# Nanobody variants against a BrnT family toxin

A loop tryptophan, lying close to two aspartates, marked the site studied here on a BrnT family toxin from Acetobacteraceae. The binder was a nanobody (VHH). All structures and rankings came from computation, and none were measured.

Target sequence: MTATHHAFDWHDEKSAACLAIRGFDFIYAARIFLGEVIEREDTRKDYGETRIQAVGMIEGCRYMVVYTRRGDVTWIISARRMHGKEWKKWQG

Starting nanobody: EVQLVESGGGLVQPGRSLTLSCAASGFTSRIYNAGWYRQAPGKQRELVAAILRAGTLYADSVKGRFTISRDNAKNSIYLQMNSLRPEDTALYYCAATEAGGRQLYWGQGTQVTVSS

This is the structural model for those sequences.
Amino acid sequence: MTATHHAFDWHDEKSAACLAIRGFDFIYAARIFLGEVIEREDTRKDYGETRIQAVGMIEGCRYMVVYTRRGDVTWIISARRMHGKEWKKWQG
Amino acid sequence: EVQLVESGGGLVQPGRSLTLSCAASGFTSRIYNAGWYRQAPGKQRELVAAILRAGTLYADSVKGRFTISRDNAKNSIYLQMNSLRPEDTALYYCAATEAGGRQLYWGQGTQVTVSS
């Protein structure tokens, strides 16, 4: 884990929905922060808060985690698998 | 005043076990996010194990050897470290937040040295 990601939290309902729909929950997705991540600010919409897109790897598969900072806590908002086409577009 | 106090560190031979304890005091509510972190000389502090509301998270280097647990009645967090290796040598820190809190509190650390 990098020095910037020491504590994690989220809304339980969102993690449970991710598990039900996508097959993994937010504690699984938080594993990307144990390795190298590439981050950029999510400016796709005005969310009323700063949101960060983080992309990293878990067991050879790429995931995107969207989070916001709440003090010292990395607050996970959403997580999904990122496939090759999307990865190429995301890199620009 | 919020305090986290680690204990249980020491010098042990490779292959042996240690249990680290972290006692929390001064929290106005229960411990929420808690974890153990370690820092070897010249390296950055890294997560070892975390206990969250939804479950636990382990660094790959300790998975299967270390177990985090907590006792909410004692406001305490534990790290059972089995099959210790020289590369586990580090200053081990406990860290925690309160329920609803945004601040991560840190202990002062306890040294673990694994050597013949």

Residues were numbered sequentially along each chain, with no antibody scheme. In the starting model, the nanobody's CDR1 and CDR2 met the target loop around W10, and CDR3 lay along target R70 to D72. Framework residues reached target H6 and L34. All mutations were in the nanobody, and each design was built from and compared with the current lead, initially the starting sequence.

1. R102S replaced a CDR3 arginine that rested against target R70 and G71 and shared a backbone hydrogen bond with D72. The design ranked higher and became the current lead. Serine kept only the backbone bond, while nanobody L57 gained contact with target I27 and nanobody A54 drew back from target W10. These changes did not clearly explain the gain.

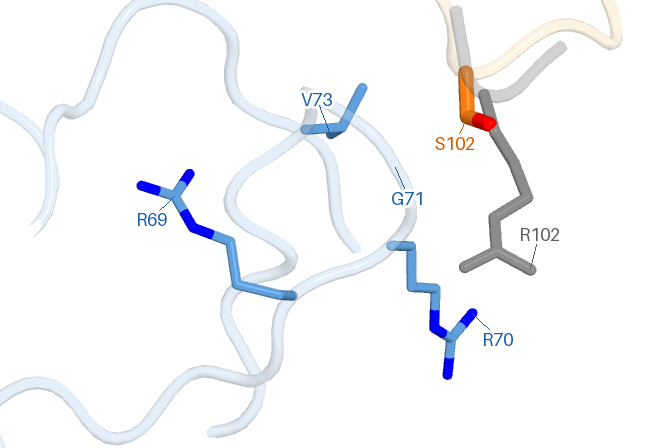
R102S near target R69, R70, G71 and V73, with the old side chain gray, the new one orange and target residues blue. Dashes in these pictures mark polar contacts in a single prediction; the text goes by what most predictions agree on, which may be fewer bonds.

2. A54G removed a CDR2 methyl group that grazed target W10 and I27, and S102E replaced the serine bonded to the backbone of target D72. The pair ranked far higher, and both were carried forward. E102 kept that bond and lay against target R70. Nanobody L52 gained contact with target F8, as did nanobody R53 with target W10 and D12. Glycine may have let CDR2 settle closer, and glutamate may have suited the nearby arginine, but their effects were not separated.

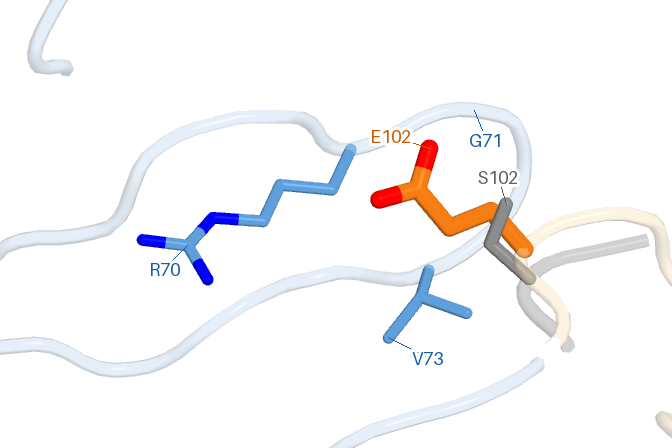
S102E beside target R70, G71 and V73.

3. N33V and R53S changed two polar residues. N33 had touched target A7 and hydrogen-bonded to the F8 backbone. R53 had formed salt bridges with target D9 and D12, leaned on W10 and bonded to its backbone. This design ranked far lower and could not be placed reliably on the target. Valine has no side-chain hydrogen bonding, and serine lacks arginine's charge and reach, so either could have been responsible.

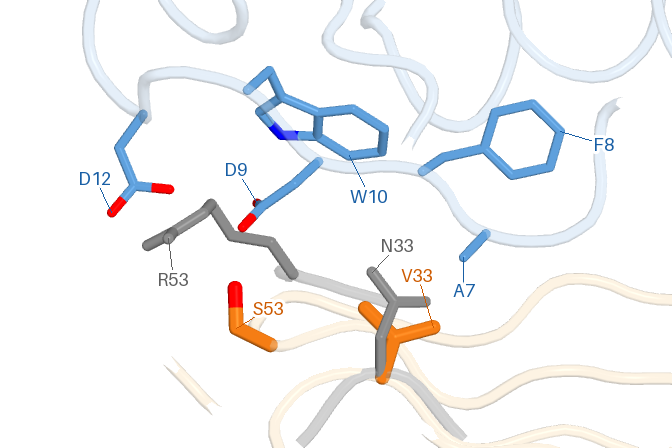
N33V and R53S overlaid on the earlier pose, with target A7, F8, D9, W10 and D12.

4. R53S, at the arginine bridging target D9 and D12, was paired with G54A, at a glycine that skimmed target I27. The result ranked far worse, with no dependable binding geometry. Earlier designs had docked with A54, making the missing arginine the likelier cause.

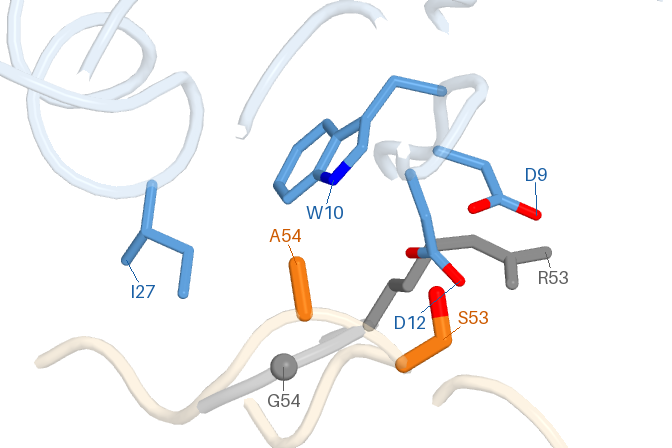
R53S and G54A on the earlier pose, near target D9, W10, D12 and I27.

5. G55S added a side chain to another CDR2 glycine that only brushed target I27. It ranked far below the current lead. Serine sat against I27, and contacts shifted elsewhere: nanobody L47 traded target L34 for M1, and nanobody R53 lost its packing against target D12. The turn may have needed glycine's small size or backbone freedom.

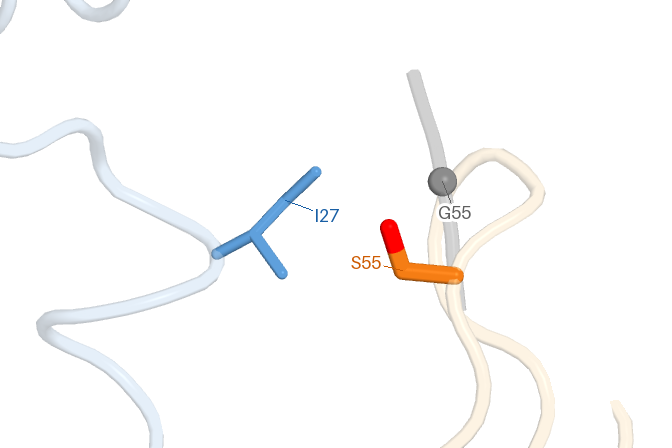
G55S beside target I27.

6. R53L put leucine where arginine had paired with target D9 and D12, while E102R reversed the charge lying against target R70. The design ranked much lower, and its placement was uncertain. Since the starting nanobody had docked with R102, suspicion fell mainly on leucine, which cannot form salt bridges.

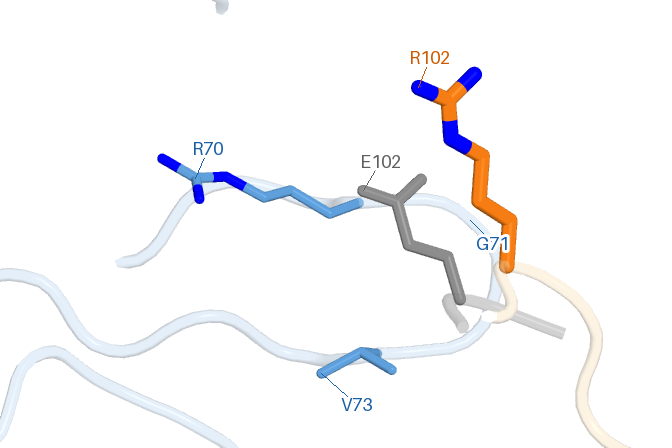
E102R overlaid on the earlier pose, near target R70, G71 and V73.

7. N33I replaced the asparagine bonded to the backbone of target F8, and G54W replaced the glycine near target I27. Together they ranked far worse and gave no trustworthy complex. A lost hydrogen bond and crowding of the CDR2 turn were both plausible causes.

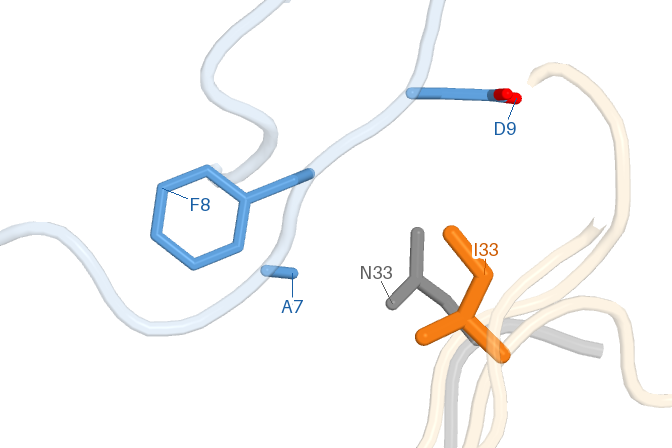
N33I on the earlier pose, beside target A7, F8 and D9.

8. T97V altered a CDR3 threonine that scarcely reached target V73, and E102T shortened the residue against target R70. This design ranked better and took over as the current lead. V97 nestled against V73, T102 preserved the glutamate's contacts, and nanobody L104 gained contact with target H6. Exchanging a hydroxyl for a methyl probably suited the nonpolar V73, although neither mutation was tested alone.

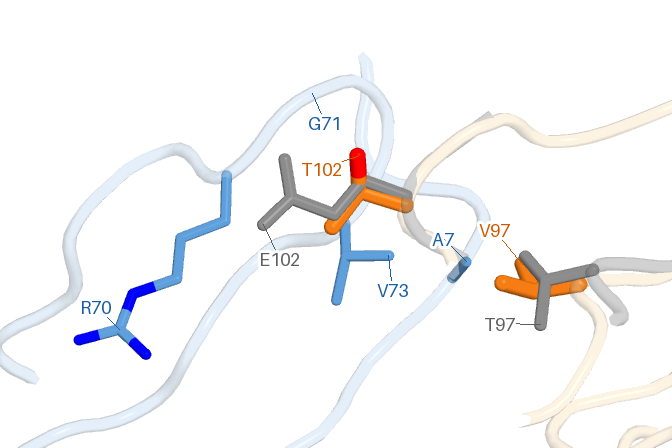
T97V and E102T with target A7, R70, G71 and V73.

9. Y32D substituted aspartate for a CDR1 tyrosine that lay against target D9. The design ranked lower. D32 made no lasting contact, and nanobody R53 lost its packing against target W10 and D12. Repulsion between the new carboxylate and target D9 was a likely reason.

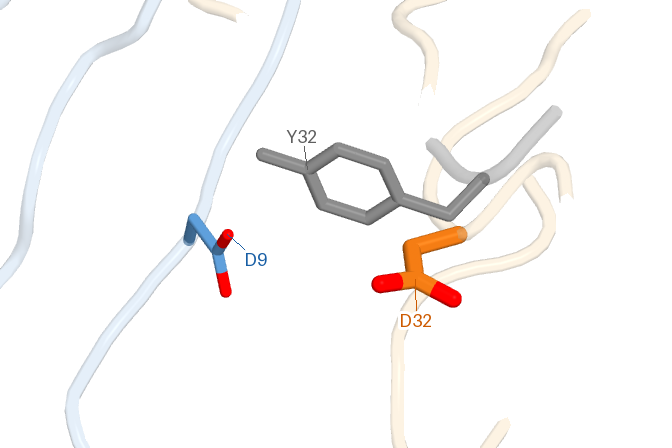
Y32D beside target D9.

10. Y32G removed the ring touching target D9, and T102R lengthened the residue next to target R70. The ranking was about the same, so the current lead stayed. G32 had no steady contact, R102 reached target G71 as well as R70, and nanobody N33 lost contact with target A7. Either the ring was dispensable or the two mutations offset each other.

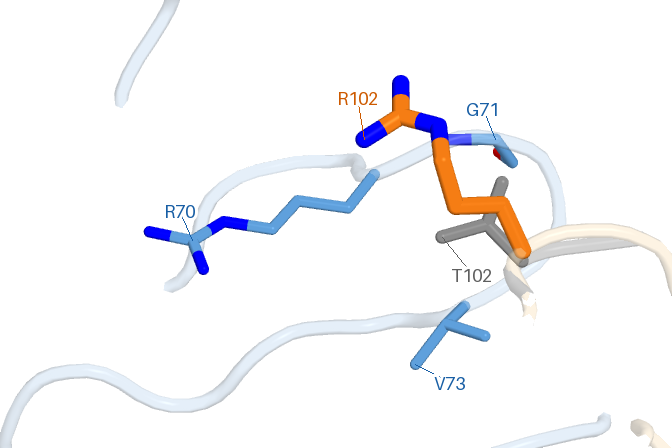
T102R near target R70, G71 and V73.

11. T102R alone replaced the threonine that touched target R70 and bonded to the D72 backbone. It ranked about level with the current lead and was not kept. Arginine preserved both contacts and added target G71 without evident benefit. This implied that Y32G had also been roughly neutral, and that Y32D had suffered from its charge more than from losing the ring.

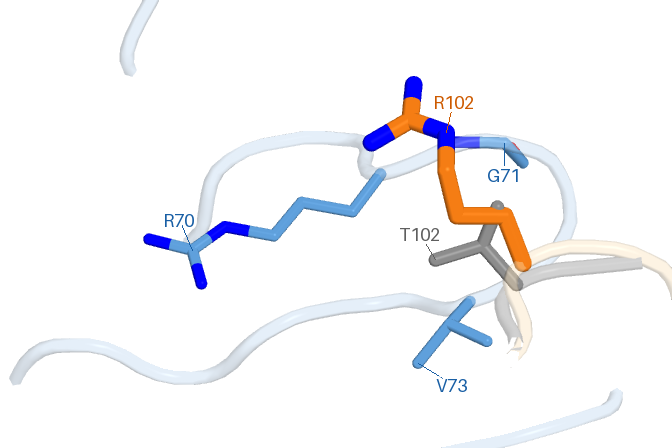
T102R alongside target R70, G71 and V73.

12. V97W and L104W enlarged two CDR3 residues. V97 had touched target V73, while L104 had fitted against target H6, A7 and D72, with a backbone hydrogen bond to D72. The design ranked far lower, and no reliable pose emerged. One or both indole rings were probably too large for the space.

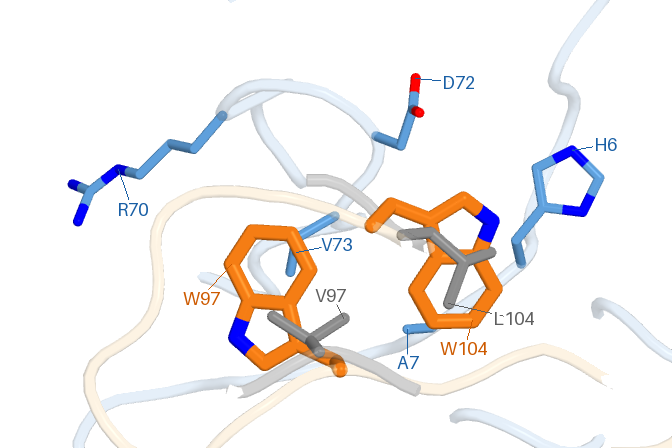
V97W and L104W on the earlier pose, among target H6, A7, R70, D72 and V73.

13. V97A trimmed the valine against target V73, and L104Y replaced the leucine against target H6, A7 and D72. This pair ranked much worse. Y104 retained the leucine's contacts, but A97 no longer held any. Losing the nonpolar contact with V73 may have mattered, though a cost from tyrosine's bulk could not be excluded.

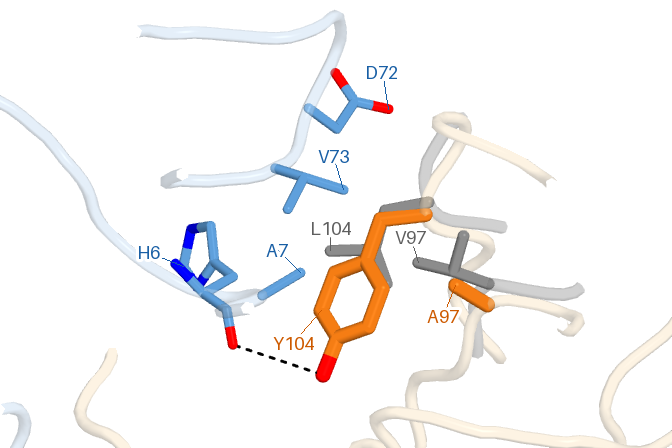
V97A and L104Y with target H6, A7, D72 and V73.

14. R53L, at the arginine facing target D9, W10 and D12, was combined with T102R, beside target R70. The design ranked far below the current lead and lacked a convincing pose. Because T102R alone had been neutral, the drop pointed to R53L. A nonpolar side chain apparently could not stand in for arginine's charge and hydrogen bonding.

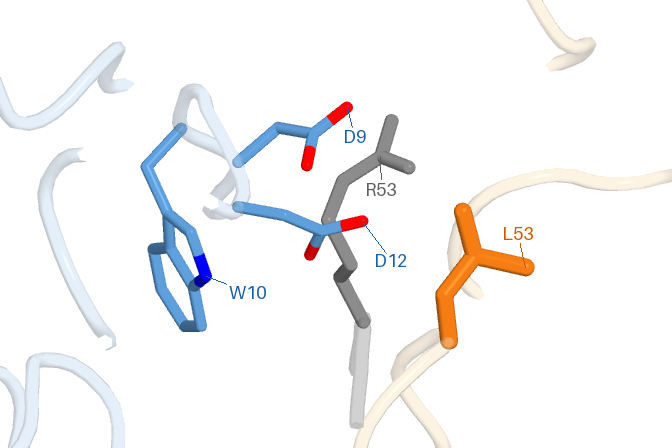
R53L overlaid on the earlier pose, near target D9, W10 and D12.

15. R53S shortened the partner of target D9 and D12, while T56N changed a CDR2 threonine in marginal contact with target I27. The combination ranked far worse, leaving the nanobody's position unresolved. This matched the other designs lacking R53, although the effect of T56N itself remained unknown.

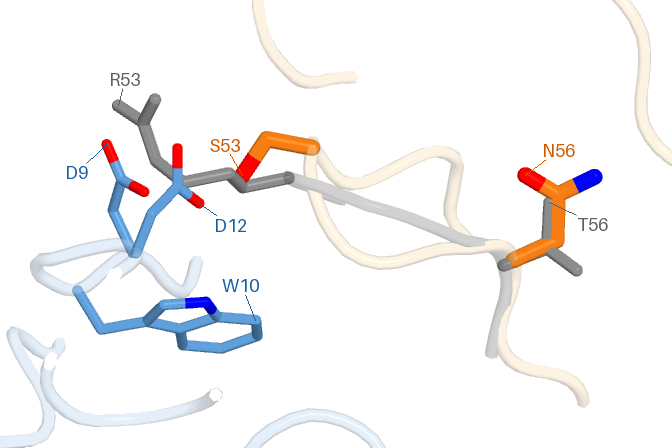
R53S and T56N on the earlier pose, with target D9, W10, D12 and I27.

16. Y32F took the hydroxyl off the tyrosine resting on target D9. The ranking was essentially unchanged, and the mutation was not adopted. F32 still lay against D9, although nanobody L104 lost contact with target A7. The hydroxyl appeared to contribute little.

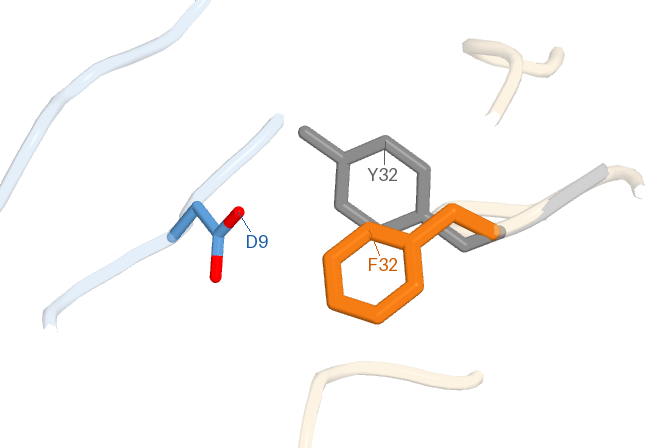
Y32F beside target D9.

17. R53Q offered a neutral amide in place of the arginine paired with target D9 and D12, and T102R replaced the threonine against target R70. The design ranked far lower, with no well-defined complex. Given that T102R was tolerated alone, glutamine's polarity seemed insufficient without arginine's charge and length.

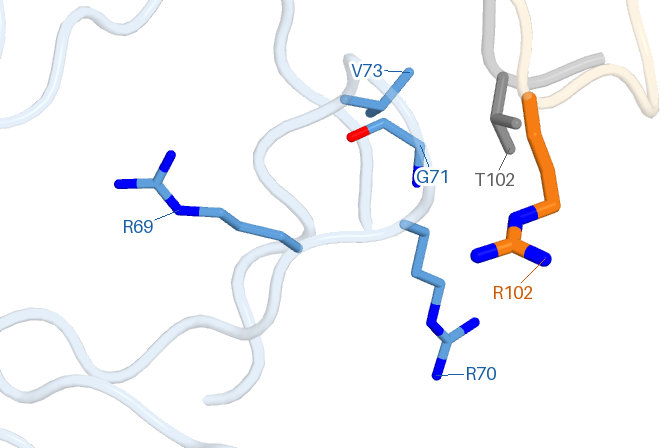
T102R near target R69, R70, G71 and V73.

Design 8 was the best overall. It carried A54G, T97V and R102T relative to the start and ranked far higher than that sequence. Its interface was predicted with moderate confidence.

Final nanobody: EVQLVESGGGLVQPGRSLTLSCAASGFTSRIYNAGWYRQAPGKQRELVAAILRGGTLYADSVKGRFTISRDNAKNSIYLQMNSLRPEDTALYYCAAVEAGGTQLYWGQGTQVTVSS

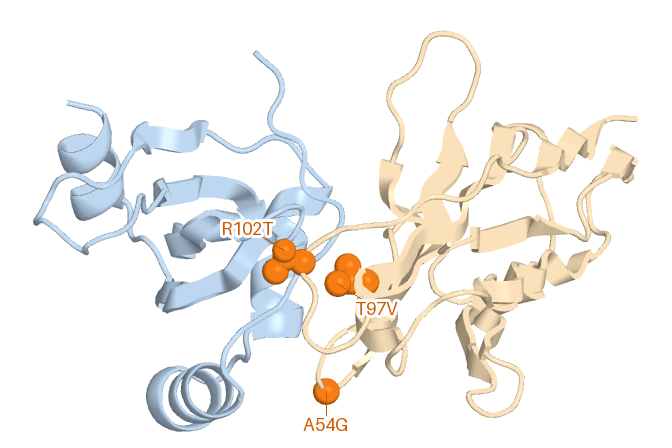
The final complex, with the target pale blue, the nanobody pale orange and side chains differing from the start as orange spheres.

The predictions most consistently favored arginine at nanobody position 53, pairing with target D9 and D12 and bonding to the W10 backbone. They also favored glycine at 55 and, on evidence from paired mutations only, glycine at 54, asparagine at 33 for the target F8 backbone, and medium-sized aliphatic residues at 97 and 104 against target V73, H6 and A7. Several supporting contacts were never varied: nanobody Y37 and W106 on target H6, nanobody L52 on target F8 and W10, nanobody L47 and L57 on target L34, and a salt bridge from nanobody D60 to target R31.

Nanobody position 102 kept its backbone bond to target D72 with several side chains, and threonine and arginine ranked alike there. Position 32 accepted tyrosine, phenylalanine or glycine. The predictions disfavored replacing R53, putting aspartate at 32 next to target D9, adding bulk to the CDR2 glycines, and pairing a much smaller or larger residue at 97 with an aromatic one at 104.